The starting design is an antibody Fv set against an acyl carrier protein from a Gammaproteobacteria bacterium.

Target: MTDSQQIEQRIKRIIADKTKLDEADLHAGLNLEESGLDSFARIELILVIEEEFDIELSDSESANVATIADIVTLIAAKVGT

Starting design: VH: QVQLVQSGAEVKKPGSSVKVSCKASGGTFSNHPISWVRQAPGQGLEWMGWIRAGFGVTNYAQKFQGRVIITADESSNTAYMELNSLKSEDTAVYYCAKTRRVLIRVGGRAYARLLTIWGQGTMVTVSS VL: DIVLTQTPLSLPVSLGDQASISCRSSQSLLSSNGNTYLHWYLQKPGQSPKLLIYKVSNRFSGVPDRFSGSGSGTDFTLKISRVEAEDLGVYFCSQSLEGLRWTFGAGTKLELK

Predicted complex (target, then binder):
């Protein structure tokens, strides 16, 4: 399992755990806003991700996240540093 | 709370290697960096590097690049620091340490990642 | 690497004195995100370092308010308004501007006259 696949699986678990979205409907291309993730849920998701991976996401970085794939890419870059 | 427990003191000859272990308990650290910091007697602190165990990603201080190898065993929650080609100048206490996120302000996303969890230290003495 | 220079290296005091320790950085520790990544640790004899102050002026949990930090850019100061016996030890400044690539000052030993 690649690092990106590990991150993706973990992100799907976090989303399903913190929201009412069904894990079976979560895929890399899913647009978070269009799936019903409101602004509070997005803020909560970012905070959980930062704690889970011990990384720092700026407001501009987190604002540019639209899909699960965007999150995975951002996390993969951050854990390298 | 995460606790870091290190292996015992070692006495080594010049030219040899040492491998110090650091076991985490009370939580997981697979995705979090575990840092190694040393302190020669009466001297300051030197950061050596860190590892994110779950990814196998390492980052080394320039001074130690090529001499230090940081590894981890996820199944035992243990990180290792190996220092090669030991010299008398490598006599020091070696610490493992972990960052935690510390919230600066309530109601905001202001925080700091800081070394707040430290192992007890491992004395490594290099002498002939 | 970012070099931190502490002065003085030794600071003899009497209990109840005010103490002041300086840390100068070889480059600004101000990030583009507006944070300044300068921290202070205290190491008592035979112990691991303990976080005291982070991001210039924020006291870590359990740190008494007689400790205060100040400064900006490259020049920083730790002050103790009334030194107590438990404050004796070695104080280190540290930086994390470039992520988790820590560097530390050489330390200031706070000791009784």
């Amino acid at each position: 399992m690649t690092d990106s696949q590990q991150i993706e699986q973990r992100i799907k678990r976090i989303i399903a755990d913190k929201t009412k979205l069904d894990e079976a409907d979560l895929h890399a291309g899913l647009n978070l806003e269009e799936s019903g993730l409101d602004s509070f849920a997005r803020i909560e998701l970012i905070l959980v991700i930062e704690e889970e991976f011990d990384i720092e996401l700026s407001d501009s970085e987190s604002a540019n996240v639209a899909t699960i794939a965007d999150i995975v890419t951002l996390i993969a870059a951050k854990v390298g540093t | 709370q995460v606790q870091l427990v290190q292996s015992g003191a070692e006495v080594k000859k010049p030219g040899s290697s040492v491998k110090v272990s650091c076991k985490a308990s009370g939580g997981t650290f697979s995705n979090h960096p575990i840092s190694w910091v040393r302190q020669a007697p009466g001297q300051g602190l030197e950061w050596m590097g860190w590892i994110r165990a779950g990814f196998g990603v390492t980052n080394y201080a320039q001074k130690f690049q090529g001499r230090v190898i940081i590894t981890a065993d996820e199944s035992s929650n243990t990180a290792y620091m190996e220092l090669n080609s030991l010299k008398s100048e490598d006599t020091a206490v070696y610490y493992c340490a972990k960052t935690r996120r510390v919230l600066i302000r309530v109601g905001g996303r202001a925080y700091a990642r800081l070394l707040t969890i430290w192992g007890q230290g491992t004395m490594v003495t290099v002498s002939s | 690497d970012i070099v931190l220079t502490q002065t003085p290296l030794s600071l003899p005091v009497s209990l109840g004195d005010q103490a002041s320790i300086s840390c100068r950085s070889s480059q600004s520790l101000l990030s583009s995100n507006g944070n300044t990544y300068l921290h202070w640790y205290l190491q008592k004899p035979g112990q691991s370092p303990k976080l005291l102050i982070y991001k210039v002026s924020n006291r870590f949990s359990g740190v008494p308010d007689r400790f205060s930090g100040s400064g900006s850019g490259t020049d920083f100061t730790l002050k103790i308004s009334r030194v107590e016996a438990e404050d004796l030890g070695v104080y280190f400044c540290s930086q994390s501007l470039e992520g988790l690539r820590w560097t530390f000052g050489a330390g200031t030993k706070l000791e009784l006259k």

Numbering runs sequentially along each chain, and residues not marked heavy or light are the target's. Heavy CDR-H3 faces an acidic stretch that includes Glu50, Asp54, Glu56 and Asp59, while heavy Phe55 rests on Asp3, Ile7, Phe53 and Val79. Every structure and binding change here is computed, not measured.

Each step is compared with the reference, the best design so far.

## Step 1

Q: With heavy histidine 32 to arginine, proline 33 to threonine and phenylalanine 55 to tyrosine, is the predicted hold tighter?

A: Seemingly not; it loosens greatly. Heavy His32 bonds to the Glu51 and Glu52 backbone in the reference, and heavy Pro33 touches Asp54. The variant cannot be placed reliably, so contacts offer no explanation.

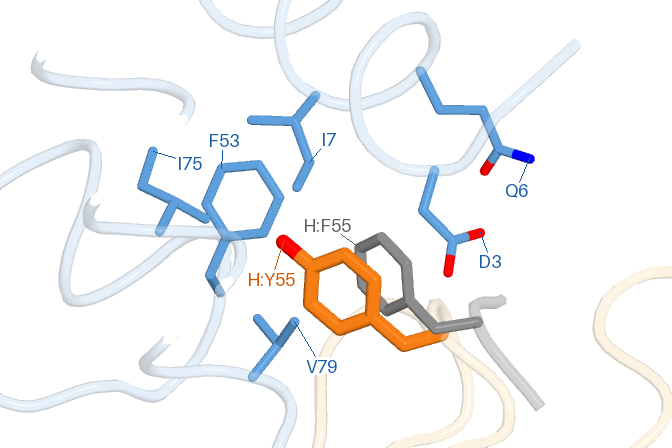
Heavy phenylalanine 55 to tyrosine, overlaid on the earlier pose near Ile7, Phe53 and Val79, with the old side chain gray, the new orange and target residues blue. These views use one predicted model apiece and draw its polar contacts as dashes; the discussion ignores those that don't recur across predictions.

## Step 2

Q: Does predicted binding survive heavy phenylalanine 55 to valine and tyrosine 111 to alanine intact?

A: No, it weakens sharply, again without a dependable pose. Losing two rings plausibly costs both the packing around Phe53 and heavy Tyr111's hydrogen bond to Glu50.

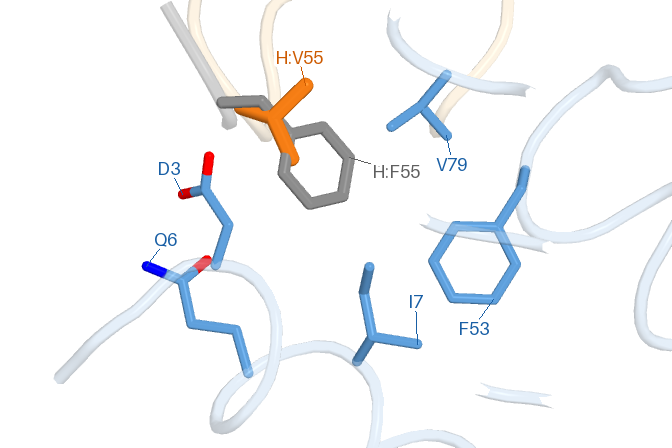
Heavy phenylalanine 55 to valine, overlaid on the earlier pose near Ile7, Phe53 and Val79.

## Step 3

Q: Is predicted binding increased, decreased or unchanged by heavy proline 33 to lysine and tyrosine 111 to lysine?

A: Greatly increased, and both are kept. Where proline only touched Asp54, heavy Lys33 bonds to it through its backbone and also reaches the Thr81 backbone. Heavy Lys111 trades tyrosine's hydrogen bond with Glu50 for a salt bridge. Positive charge probably suits this acidic surface.

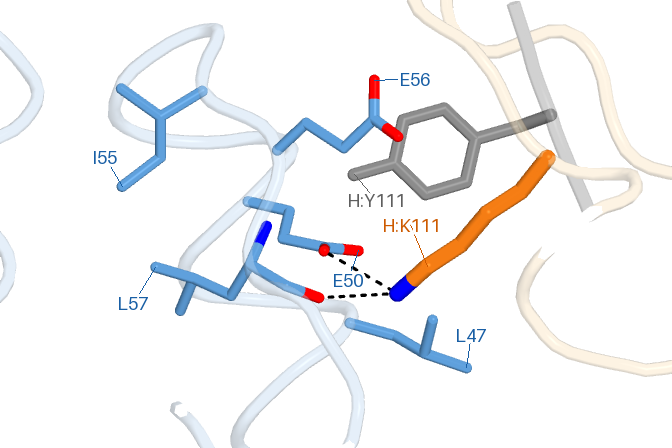
Heavy tyrosine 111 to lysine, with Glu50, Glu56 and Leu57.

## Step 4

Q: Do heavy glycine 56 to arginine, heavy threonine 99 to arginine and light glycine 99 to asparagine tighten the modelled grip?

A: Seemingly yes, and all three join the reference. The pose shifts. Heavy Arg56 makes a salt bridge to Asp3 where glycine had no lasting contact, and heavy Arg99 replaces a hydrogen bond to Asp54 with another salt bridge. Light Asn99 finds no consistent partner, so charge pairing is the likelier cause.

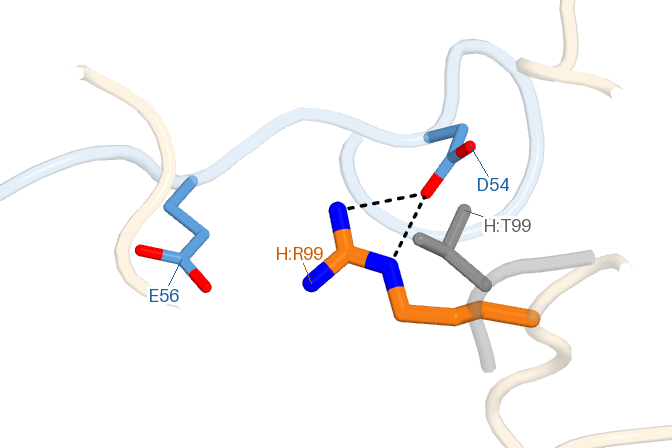
Heavy threonine 99 to arginine, with Asp54 and Glu56.

## Step 5

Q: Does modelled binding withstand heavy asparagine 31 to threonine, heavy alanine 112 to asparagine and light asparagine 33 to aspartate?

A: Yes, and it improves; all three carry forward. Heavy Thr31 gives up a bond to the Glu52 side chain but adds packing on Arg10. Heavy Asn112 bonds to Glu50 and the backbone of Leu47, a residue alanine only grazed. Heavy Gly54 also gains a backbone bond to Gln6. These gains may outweigh light Asp33's unfavorable closeness to Glu56.

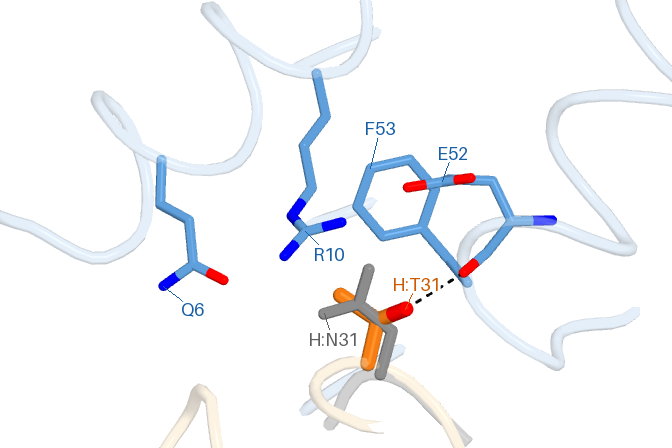
Heavy asparagine 31 to threonine, with Arg10, Glu52 and Phe53.

## Step 6

Q: How would you classify the predicted effect on binding of heavy tryptophan 50 to phenylalanine, heavy arginine 101 to alanine and light asparagine 35 to isoleucine?

A: Greatly decreased, with no trustworthy pose. Heavy Trp50 lies against Thr81 and light Asn35 has no regular partner, but heavy Arg101 is the main suspect: alanine cannot reproduce its salt bridges to Asp54 and Glu56.

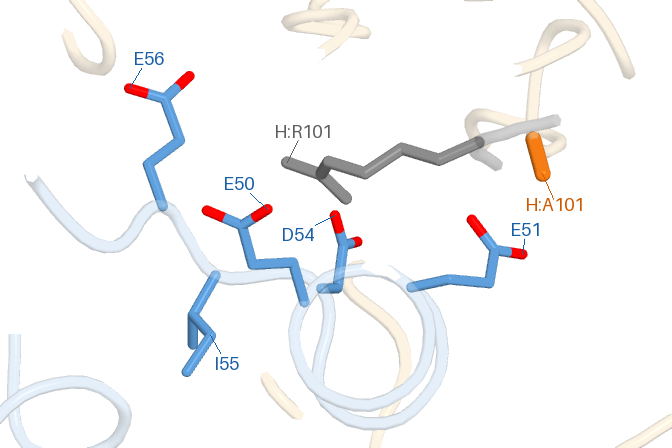
Heavy arginine 101 to alanine, with Glu50, Glu51, Asp54 and Glu56.

## Step 7

Q: Is the computed hold tighter with heavy threonine 31 to asparagine, heavy asparagine 112 to alanine and light asparagine 99 to glycine?

A: Seemingly not; it is much looser. These reversions remove the Arg10 packing, the bonds to Leu47 and Glu50, and a bond to Thr81 that light Asn99 makes in the current reference. Heavy Gly54 also releases Gln6. The cost may be spread across these sites.

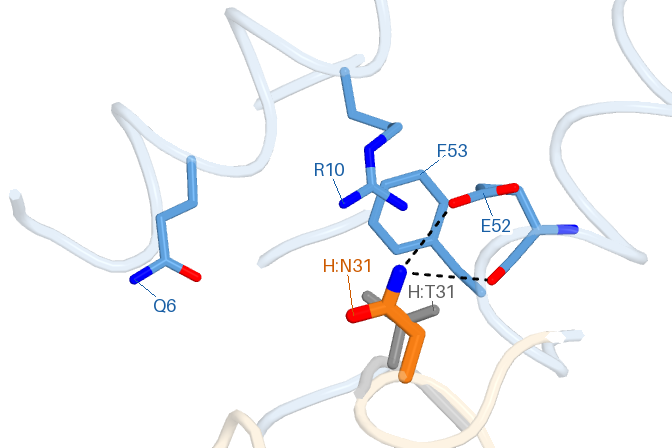
Heavy threonine 31 to asparagine, with Arg10, Glu52 and Phe53.

## Step 8

Q: Does predicted binding survive heavy asparagine 112 to alanine and light asparagine 99 to tyrosine?

A: No, it weakens. Alanine loses the bonds to Leu47 and Glu50, and tyrosine merely brushes Glu56 and Thr81. Heavy Arg109 loses its salt bridge to Asp59. A new one between heavy Arg99 and Glu56 apparently cannot compensate.

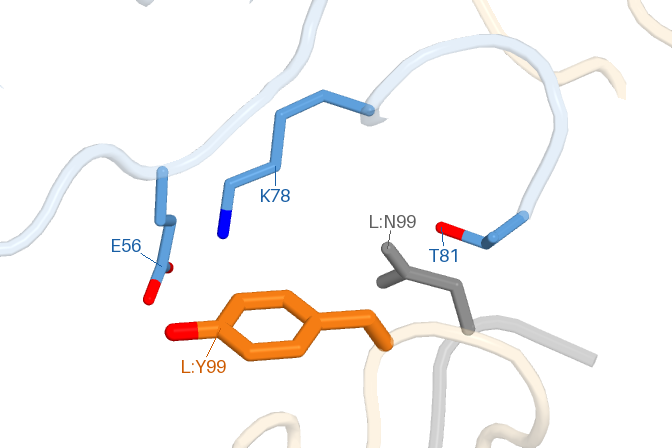
Light asparagine 99 to tyrosine, with Glu56, Lys78 and Thr81.

## Step 9

Q: Do heavy leucine 103 to phenylalanine, lysine 111 to arginine and asparagine 112 to serine increase, decrease or preserve computed binding?

A: They decrease it. Heavy Phe103 loses leucine's packing on Leu47, and heavy Ser112, though polar, makes neither of asparagine's bonds. Heavy Lys111 by now only skims Leu47, and arginine only skims Glu56, so the other two substitutions look more costly.

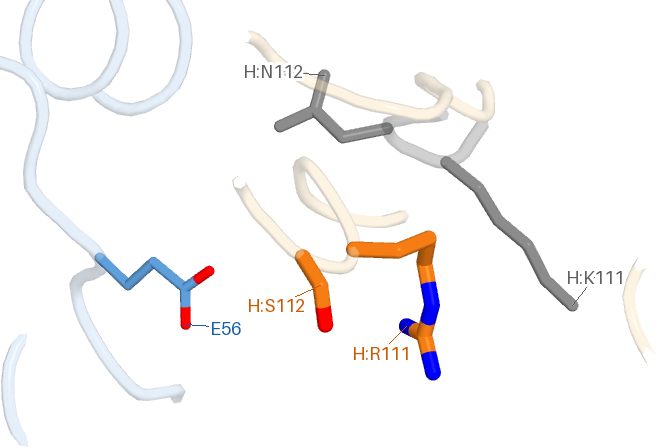
Heavy lysine 111 to arginine and asparagine 112 to serine near Glu56, with the old binder overlaid on the new pose.

## Step 10

Q: Does the modelled grip tighten with heavy phenylalanine 55 to tyrosine and light asparagine 99 to tyrosine?

A: Seemingly not; it loosens greatly. The pose moves, heavy Tyr55 loses Gln6 and Phe53, and heavy Gly54 lets go of Gln6. Light Tyr99 swaps the Thr81 bond for one to the Asp54 backbone. Step 8 includes this light substitution and suffers less, hinting that the added hydroxyl at heavy 55 fits poorly.

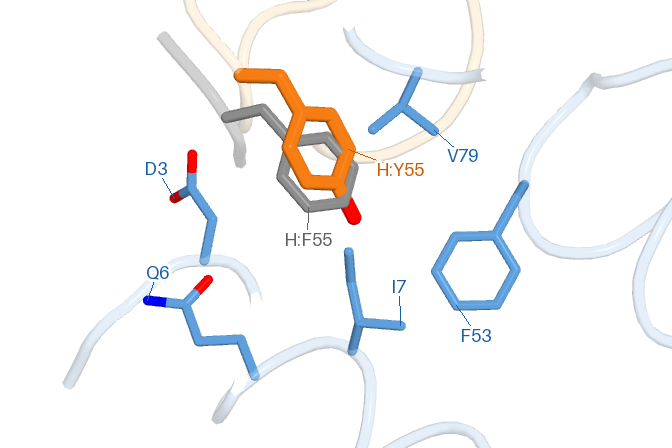
Heavy phenylalanine 55 to tyrosine, with Gln6, Ile7, Phe53 and Val79.

## Step 11

Q: Does predicted binding come through heavy asparagine 112 to methionine and light leucine 100 to threonine intact?

A: No, it weakens. Light Thr100 touches Thr81 as leucine does. Heavy Met112 still lies against Leu47 but forms neither hydrogen bond, and heavy Arg109 loses Asp59. Packing alone seems insufficient here.

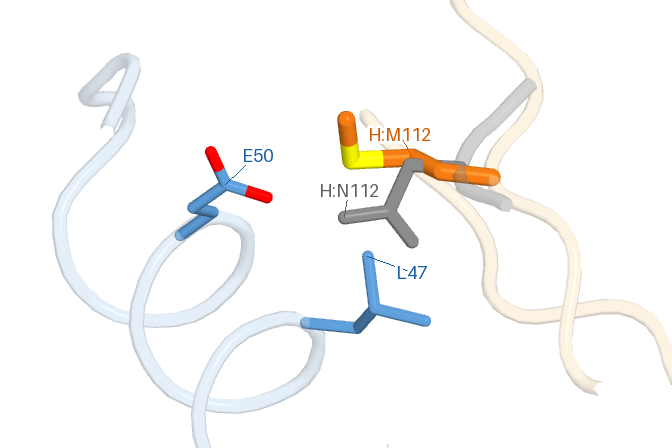
Heavy asparagine 112 to methionine, with Leu47 and Glu50.

## Step 12

Q: Is modelled binding increased, decreased or unchanged by heavy phenylalanine 55 to tryptophan, heavy lysine 111 to arginine and light leucine 100 to asparagine?

A: Greatly decreased. Heavy Phe55's packing and light Leu100's contact with Thr81 are both at stake, but with no reliable pose the cause stays open.

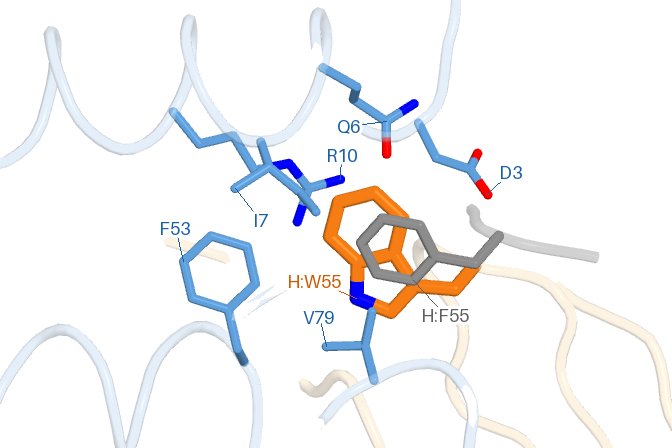
Heavy phenylalanine 55 to tryptophan, with Ile7, Arg10, Phe53 and Val79.

## Step 13

Q: Do heavy phenylalanine 55 to glutamine, alanine 110 to isoleucine and asparagine 112 to histidine give a firmer predicted hold?

A: Seemingly not; it is far looser. Heavy Gln55 retains only Val79, heavy His112 loses Leu47 and Glu50, and heavy Ile110, like alanine, hardly reaches the target. Two anchoring sites appear to give way together.

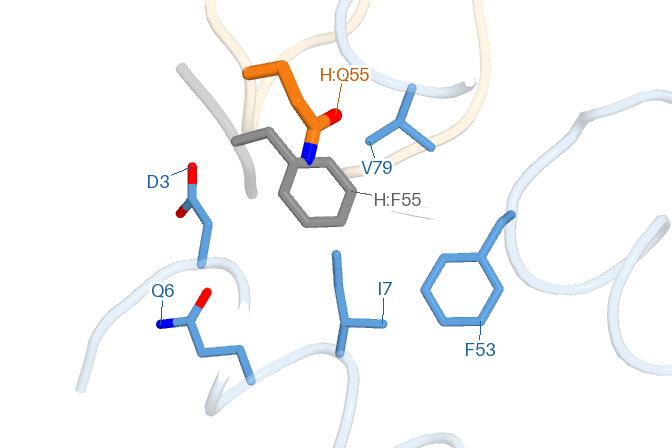
Heavy phenylalanine 55 to glutamine, with Ile7, Phe53 and Val79.

## Step 14

Q: Does computed binding survive heavy phenylalanine 55 to tryptophan and light asparagine 35 to serine?

A: No, it weakens sharply. Neither residue at light 35 engages the target consistently, and heavy Trp55 touches the same residues as phenylalanine, so the contacts explain little. Heavy Gly54 does lose its Gln6 bond; perhaps the larger ring disturbs the loop.

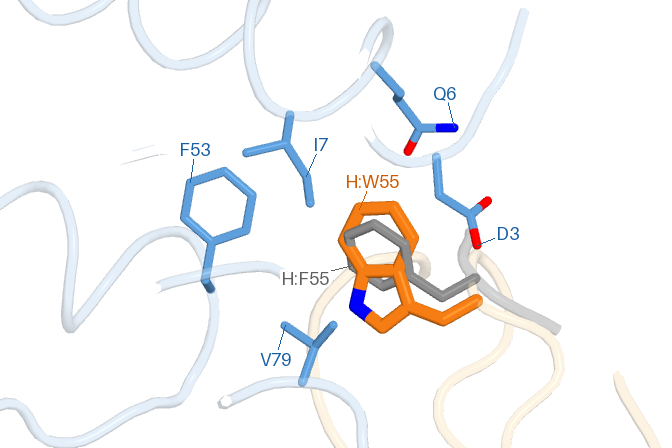
Heavy phenylalanine 55 to tryptophan, with Asp3, Gln6, Ile7, Phe53 and Val79.

## Step 15

Q: How would you classify the predicted effect on binding of heavy histidine 32 to lysine and light tyrosine 37 to alanine?

A: Decreased. Heavy Lys32 still touches Asp54, but exchanges histidine's contacts with Glu51 for a backbone bond at Glu52 and forms no salt bridge. Light Ala37 loses tyrosine's packing on Glu56. Extra charge apparently does not repay the loss of two rings.

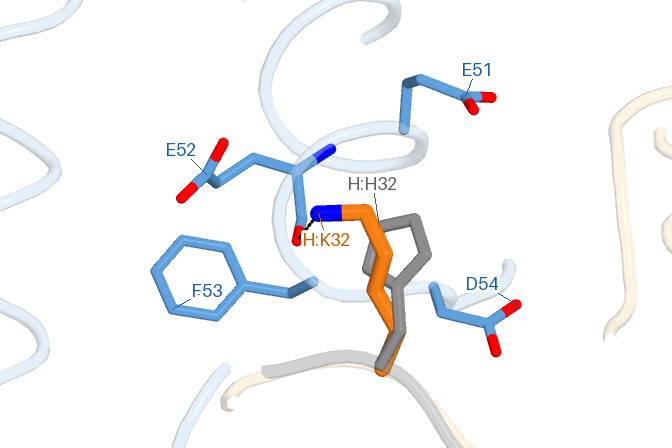
Heavy histidine 32 to lysine, with Glu51, Glu52, Phe53 and Asp54.

## What the target wants

The best design is the reference from step 5, which carries the substitutions of steps 3, 4 and 5 and is predicted to bind far better than the start.

Final design: VH: QVQLVQSGAEVKKPGSSVKVSCKASGGTFSTHKISWVRQAPGQGLEWMGWIRAGFRVTNYAQKFQGRVIITADESSNTAYMELNSLKSEDTAVYYCAKRRRVLIRVGGRAKNRLLTIWGQGTMVTVSS VL: DIVLTQTPLSLPVSLGDQASISCRSSQSLLSSDGNTYLHWYLQKPGQSPKLLIYKVSNRFSGVPDRFSGSGSGTDFTLKISRVEAEDLGVYFCSQSLENLRWTFGAGTKLELK

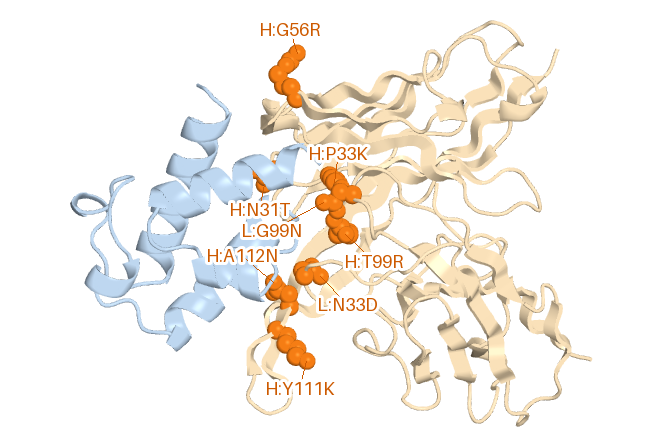
The final complex, target pale blue and binder pale orange, with side chains that differ from the start as orange spheres.

The predictions favor positive side chains that pair with the target's acids: heavy Arg99 and Arg101 at Asp54, heavy Arg101 also at Glu56, heavy Arg105 at Glu44 and heavy Arg109 at Asp59. Lysines at heavy 33 and 111 belong to the largest gain.

They favor phenylalanine at heavy 55, against Ile7, Phe53 and Val79, and asparagine at heavy 112, bonding to Leu47 and Glu50. Support comes from heavy Thr31 on Arg10, heavy His32 on Glu51, heavy Arg52 along the target backbone, heavy Leu103 on Leu47, light Tyr37 on Glu56, and heavy Trp50 with light Asn99 and Leu100 around Thr81.

They disfavor resizing heavy Phe55 or making it polar, losing heavy Asn112's hydrogen bonds, removing heavy Arg101, and trading packed rings for unpaired charge. Since every step changes several residues, each single-position preference remains an inference.